# Editing a minibinder against CNPV029 C-type lectin-like protein

A tryptophan sits in a loop of CNPV029 C-type lectin-like protein, just after a histidine, an aspartate and an asparagine. Facing this part of the target is a 65-residue minibinder with two helices.

Target sequence: MGLNIYITCISILLSYTLYNYYYEYSRDNKITYLRESCHDNWVRHSDKCYFASLHKVSWKDGFDRCNLIGAKMLNNSILSEDRIPVILYKNHWLDKTGSAIFVKDEDYCEFVNYDNKKPFISTTSCNSSMFYVCVSDIMRLL

Starting binder: SEEARQRRIRHNREILRRLEMMLRIHQEAEAAADPDDEEFMRLIHRNMRDYRREMRAVRALLAAA

Predicted complex (target, then binder):
Amino acid sequence: MGLNIYITCISILLSYTLYNYYYEYSRDNKITYLRESCHDNWVRHSDKCYFASLHKVSWKDGFDRCNLIGAKMLNNSILSEDRIPVILYKNHWLDKTGSAIFVKDEDYCEFVNYDNKKPFISTTSCNSSMFYVCVSDIMRLL
Amino acid sequence: SEEARQRRIRHNREILRRLEMMLRIHQEAEAAADPDDEEFMRLIHRNMRDYRREMRAVRALLAAA
Repeated sequence: MGLNIYITCISILLSYTLYNYYYEYSRDNKITYLRESCHDNWVRHSDKCYFASLHKVSWKDGFDRCNLIGAKMLNNSILSEDRIPVILYKNHWLDKTGSAIFVKDEDYCEFVNYDNKKPFISTTSCNSSMFYVCVSDIMRLL
Repeated sequence: SEEARQRRIRHNREILRRLEMMLRIHQEAEAAADPDDEEFMRLIHRNMRDYRREMRAVRALLAAA
């Protein structure tokens, strides 16, 4: 009697546990694969995803790193249309907007200066060390 | 269809490659950081854990394809 009850309870627990594990695994994988999202440590804003760098680099390094991860470095056009997400309140590089710029010296690069209460665009040596921001489209896992 | 399956595989492989590059960027930031900056190190390690979790999910998708 006691042994038979033990075997029955263990079998029920195992079946329930295995079924729940398989169900949760299938559900989690399916949901993850179909969502439109940004990475957890990226900021979603206006159907874009933003990554702010954790350390300072040259302009070229920042530009190259954004491209390597399938993104683009933030450019000036976004600043004129919307508020920058909170994580962009640090001085960071800007990519060129493609506007006609009469710049004779390729050693000067644009950045957003947050030192005052209102951000504004400044220039400095491209070899300076500064944060960068990457922008990408919303990801779809298929 | 088989074409749709192949498109999903190529797409997910590219996402995996980008995740690997993001993890590499964080590893470089970790190596260059002040090891006594405990809050910064916690942030880097949290982000790396998140990328590794995402990579596992994408690898599971690729294995099931």

All structures here, and all verdicts on whether binding rises, falls or holds, are computed rather than measured. Each candidate modifies the parent sequence, the best design so far. Edited residues always belong to the binder, and the partners they contact belong to the target.

## I25D and R53N

Problem: Ile25 in helix 1 rests against Arg65, and Arg53 in helix 2 forms a salt bridge with Asp40. What happens when both are replaced?

Solution: The pair is expected to hurt greatly, and no reliable pose emerges. Losing both nonpolar packing and a charge pair may be responsible.

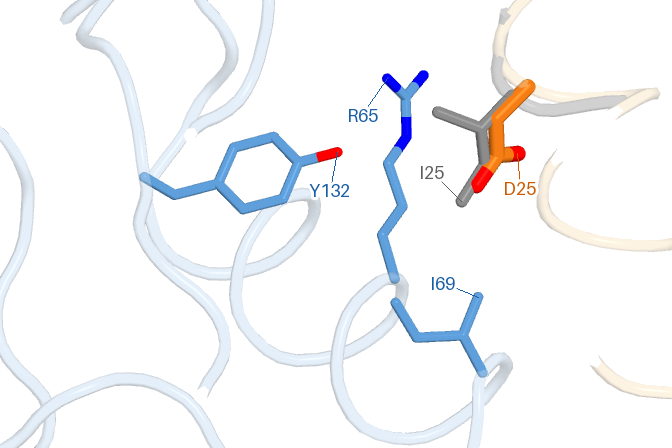
I25D, with the old side chain gray, the new one orange, and target Arg65, Ile69 and Tyr132 blue. In every panel, a dashed line is a polar contact in that particular model; the text counts only contacts that most of the models share.

## H11A and Y51A

Problem: His11 in helix 1 hydrogen-bonds to Arg140's backbone. Tyr51 in helix 2 touches His39 and hydrogen-bonds to Asn41 and Trp42. How do alanines fare?

Solution: They are expected to hurt. The binder sits differently, with Ala11 grazing Thr32 and Ala51 lacking a steady partner, perhaps because the lost bonds set its orientation.

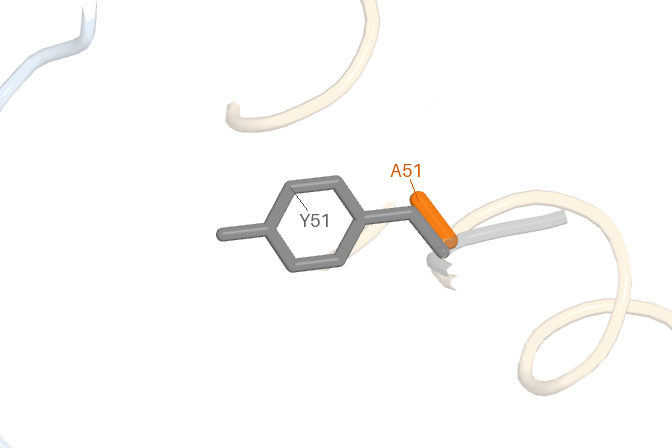
Y51A, with no target residue near enough to draw.

## M21W and I44M

Problem: Met21 in helix 1 lies against Leu68, while Ile44 in helix 2 grazes Leu54. What do these edits do?

Solution: Expect them to hurt badly. The binder cannot be placed confidently, possibly because tryptophan is too bulky beside target Leu68.

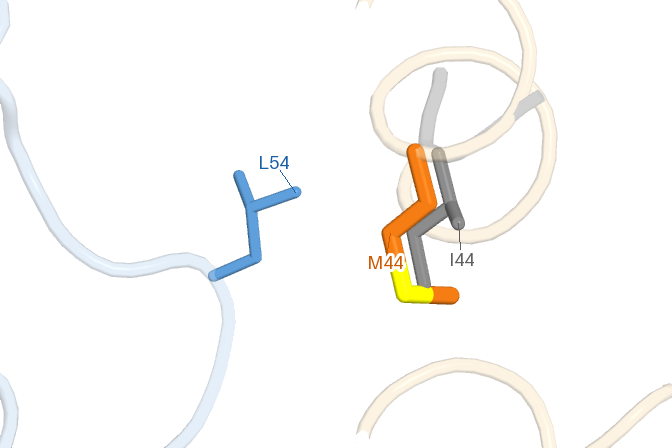
I44M beside target Leu54.

## M22L and L61K

Problem: Met22 in helix 1 nestles against Trp42 and Ile69, whereas Leu61 in helix 2 has no lasting target contact. What follows?

Solution: These edits are expected to hurt severely, leaving the pose uncertain. Branched leucine may fit less well than flexible methionine, though Lys61 could also contribute.

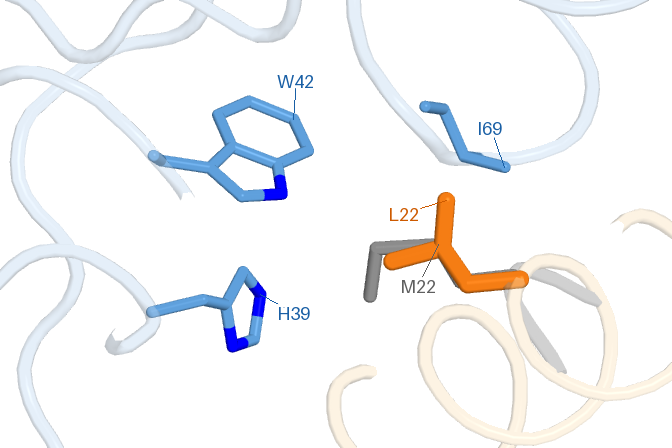
M22L with target His39, Trp42 and Ile69.

## N47Q and A57R

Problem: In helix 2, Asn47 contacts Asn41 and Ala57 just reaches Thr32. What do longer side chains bring?

Solution: They are expected to help, and both join the parent sequence. Gln47 adds a backbone hydrogen bond with Asn41, a plausible source of the gain. However, Arg57 approaches the like-charged Arg35, and binder Tyr51 loses its His39 contact and Asn41 bond.

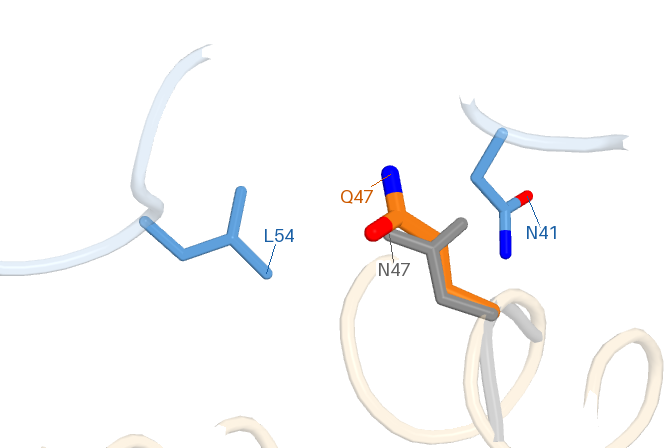
N47Q with target Asn41 and Leu54.

## H11T and R46Y

Problem: His11 bonds to Arg140's backbone and touches Leu142, and Arg46 in helix 2 brushes Asn41. How does this candidate compare?

Solution: Its edits are expected to hurt greatly, with no dependable pose. Threonine may be too short to reach the target's C-terminal end.

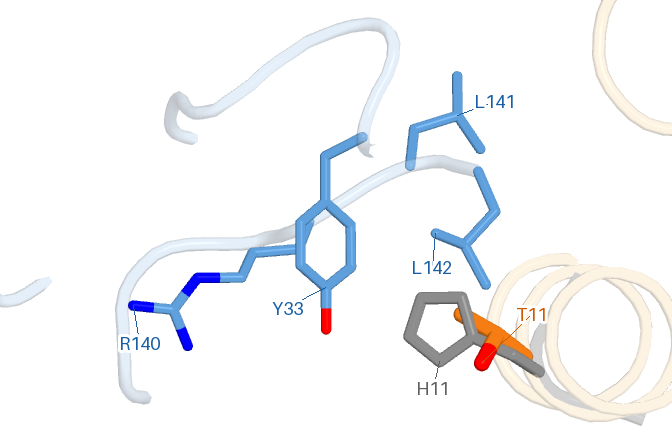
H11T with target Tyr33, Arg140, Leu141 and Leu142.

## H11S and M22Q

Problem: His11 meets Arg140 and Leu142, while Met22 lies against Trp42, Phe51 and Ile69. What is the effect of serine and glutamine?

Solution: Together they are expected to hurt badly, and the pose is unresolved. A polar amide probably suits methionine's hydrophobic surroundings poorly.

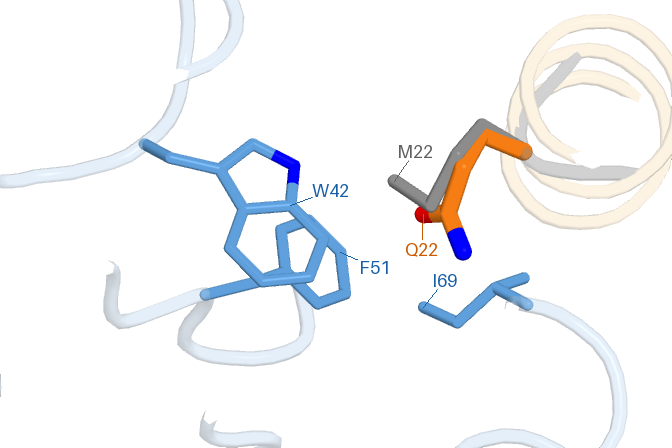
M22Q with target Trp42, Phe51 and Ile69.

## R53A and E54L

Problem: Arg53 pairs with Asp40. Neighbouring Glu54 pairs with Arg35 and hydrogen-bonds to His39 and Asp40's backbone, though it lies near Asp40's negative charge. What if both binder charges go?

Solution: Removing them is expected to hurt greatly. Leu54 still touches His39, but Ala53 has no steady partner and binder Asp50 loses its packing against Asp40. Nonpolar contact apparently cannot replace the polar network.

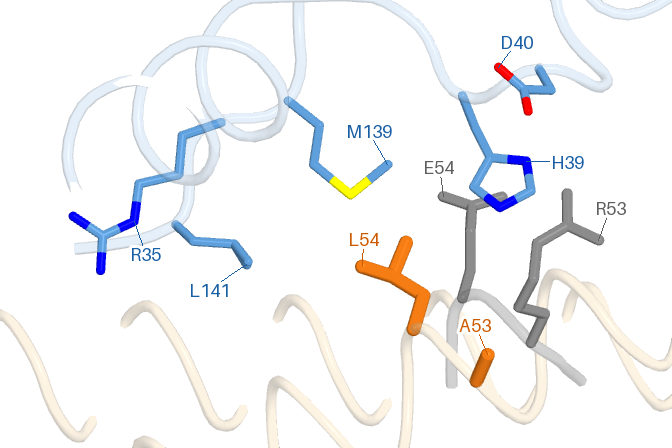
R53A and E54L with target Arg35, His39 and Asp40.

## H26N and Q47N

Problem: His26 in helix 1 leans on Phe51 and Leu54, and Gln47 bonds with Asn41. How do two asparagines perform?

Solution: They are expected to hurt severely. No convincing pose appears, perhaps because shortening both residues loosens both helices' hold on the target.

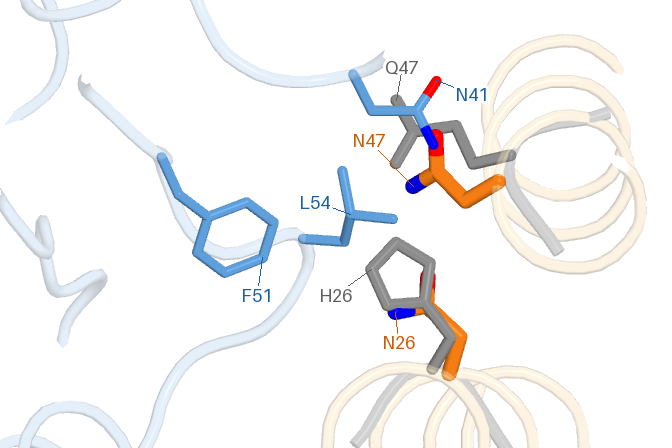
H26N and Q47N with target Asn41, Phe51 and Leu54.

## R18T and Y51S

Problem: Arg18 in helix 1 lies along Ile69 and Gly70, while Tyr51 touches Asn41 and bonds to Trp42. What do small hydroxyl side chains do?

Solution: This combination is expected to hurt greatly and leaves the binder's placement uncertain. Threonine may cover less surface than arginine's long chain.

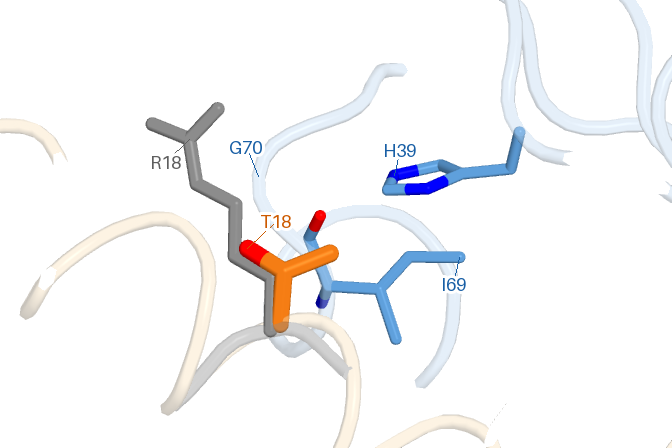
R18T with target His39, Ile69 and Gly70.

## M22Q and Q47N

Problem: Met22 contacts Trp42, Phe51 and Ile69, and Gln47 engages Asn41. What comes of pairing these edits?

Solution: The pairing is expected to hurt. In a different pose, Asn47 meets His39 and Gln22 has no stable contact, which suggests a lost hydrophobic anchor.

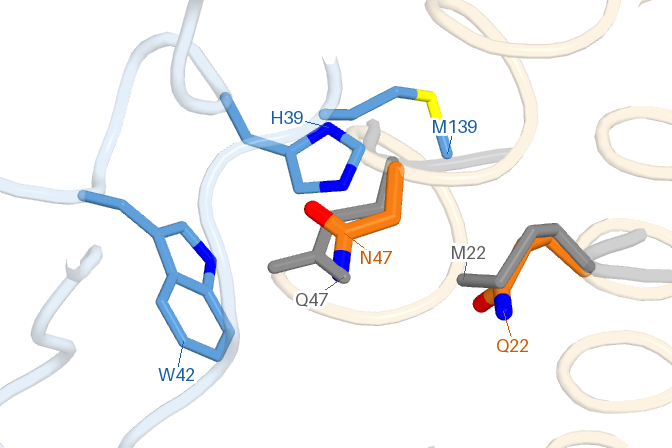
M22Q and Q47N with target His39, Trp42 and Met139.

## Y51S and E54Y

Problem: Tyr51 contacts Asn41 and Trp42, while Glu54 engages Arg35, His39 and Asp40. What if the tyrosine moves along the helix?

Solution: Expect the move to hurt badly. Ser51 bonds to Asn41, Tyr54 touches His39 and Leu141, and binder Gln47 reaches Leu54, but binder Met22 leaves Ile69. Losing glutamate's salt bridge and hydrogen bonds may outweigh the additions.

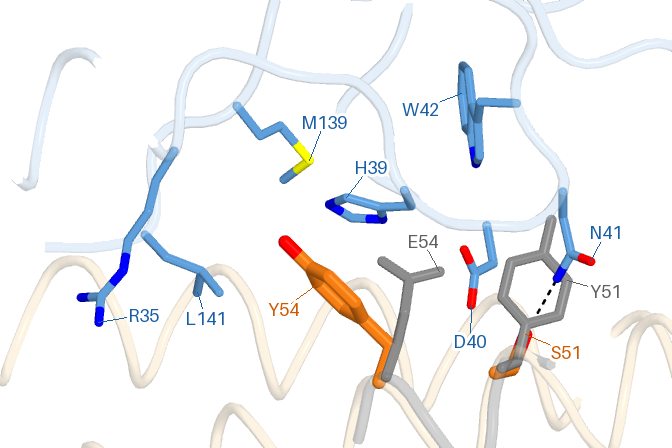
Y51S and E54Y with target Arg35, His39, Asp40, Asn41 and Leu141.

## D50I and Y51A

Problem: Asp50 in helix 2 presses against the like-charged Asp40, and Tyr51 meets Asn41 and Trp42. How do nonpolar replacements fare?

Solution: They are expected to hurt greatly, yielding no trustworthy pose. Neither side chain can hydrogen-bond to this polar loop, which may outweigh any relief from repulsion.

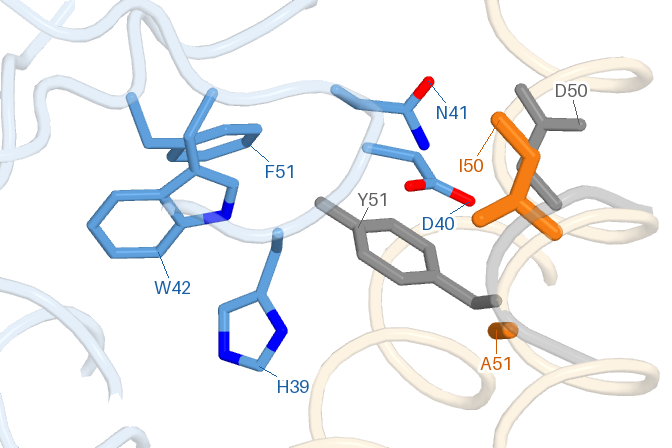
D50I and Y51A with target Asp40, Asn41 and Trp42.

## L43Y and R57D

Problem: Leu43 in helix 2 skims Leu54, and Arg57 sits near the positive Arg35. What do a ring and a charge reversal bring?

Solution: These edits are expected to hurt. Tyr43 settles against Leu54, Asp57 has no steady partner, and the pose shifts. Binder Met21, Ile25 and His26 gain contacts while Arg8, His11 and Leu19 lose some, so the cost may lie early in helix 1.

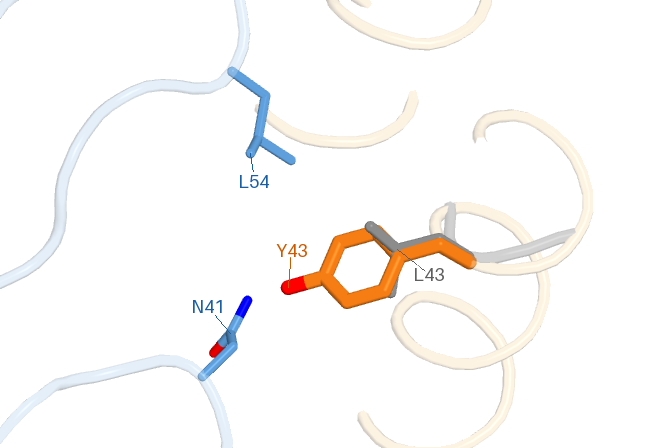
L43Y with target Asn41 and Leu54.

## A32Q and D50N

Problem: Ala32 in helix 1 has no lasting target contact, and Asp50 abuts Asp40. What happens with two amides?

Solution: They are expected to help greatly, and both enter the parent sequence. Asn50 stays against Asp40 and bonds to Asn41, Gln32 grazes His55, and binder Gln47 reaches Leu54. Trading repulsion for a hydrogen bond is a likely reason, though neither edit is tested alone.

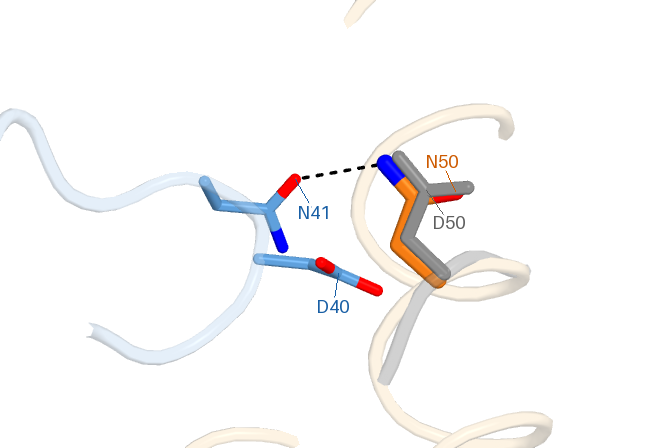
D50N with target Asp40 and Asn41.

## H11Q and M22Q

Problem: His11 contacts Arg140 and Leu142, while Met22 now touches His39, Trp42 and Ile69. How do glutamines fare in this parent sequence?

Solution: The two are expected to hurt severely. The binder adopts another pose, with Gln11 against Ile31 and Gln22 scarcely reaching Ile69, again suggesting that position 22 needs nonpolar packing.

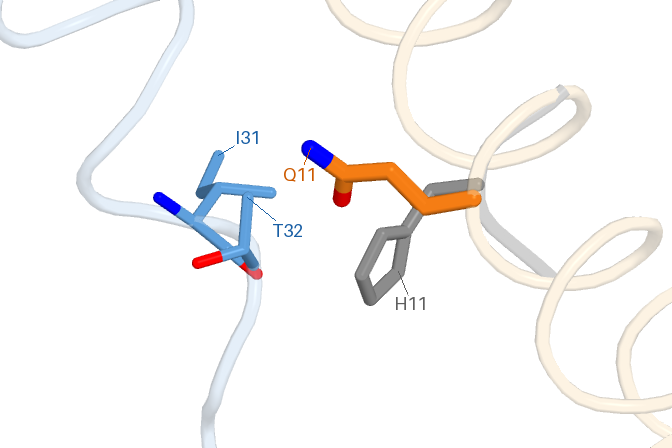
H11Q with target Ile31 and Thr32.

## M21V and Y51T

Problem: Met21 rests on Leu68, and Tyr51 touches Asn41 and bonds to Trp42. What do smaller, branched residues do?

Solution: This pair is expected to help and is carried forward. Val21 touches both Leu68 and Ile69, and Thr51 bonds to Asn41. Elsewhere on the binder, Ile25 reaches Phe51, Glu28 bonds to His55, and His26 trades its Leu54 contact for a bond to Asn41. Compact side chains may let the helices settle closer.

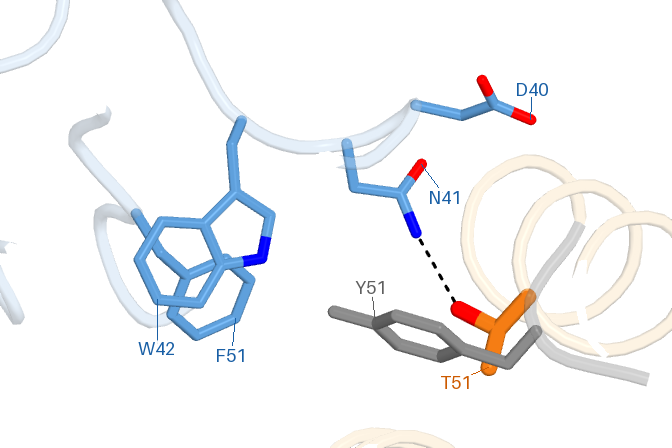
Y51T with target Asp40, Asn41, Trp42 and Phe51.

## H26T and L43V

Problem: His26 bonds to Asn41 and touches Phe51, while Leu43 now rests on Leu54. What does trimming both do?

Solution: Binding is expected to stay about the same, so the parent sequence stands. Thr26 has no steady contact and Val43 only brushes Leu54, while binder Ile25 and Gln32 lose Phe51 and Lys56, respectively. The contacts do not explain this tolerance.

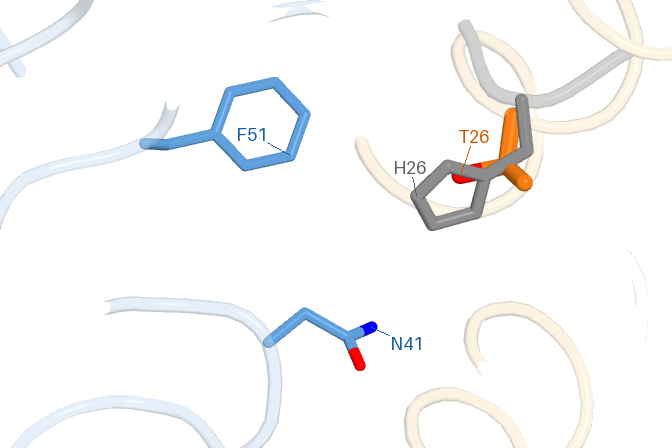
H26T with target Asn41 and Phe51.

## What this target wants from a binder

The best design carries M21V, A32Q, N47Q, D50N, Y51T and A57R. It has a confidently modelled interface and is predicted to bind far better than the start.

Final binder: SEEARQRRIRHNREILRRLEVMLRIHQEAEAQADPDDEEFMRLIHRQMRNTRREMRRVRALLAAA

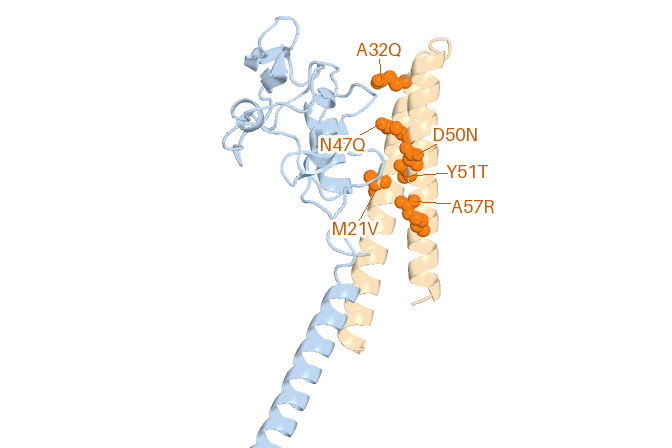
The final complex, with the target pale blue, the binder pale orange and the edited side chains as orange spheres.

On binder helix 1, the predictions favor a hydrophobic centre: flexible Met22 against Trp42 and Ile69, compact Val21 against Leu68 and Ile69, and Ile25 against Phe51 and Arg65. Long polar residues flank it, with Arg18 along Ile69 and Gly70, Glu28 paired with Arg65, and Gln32 reaching His55 and Lys56.

On helix 2, they favor polar partners for the target's His39–Asn41 loop. Neutral Gln47, Asn50 and Thr51 hydrogen-bond with Asn41, Arg53 and Arg57 form salt bridges with Asp40, and Glu54 bonds to His39. The binder's nonpolar Phe40, Leu43 and Ile44 cover target Leu54.

Because the edits come in pairs, blame for any single one is tentative. Still, the predictions argue against replacing binder Met22, putting tryptophan at 21 or aspartate at 25, leaving an acid at 50, or removing the charges at 53 and 54. Every candidate lacking binder His11 also fares worse, although that residue is not among the final contacts. At position 51, small size alone seems insufficient: the threonine candidate is favored, while those with alanine or serine are not.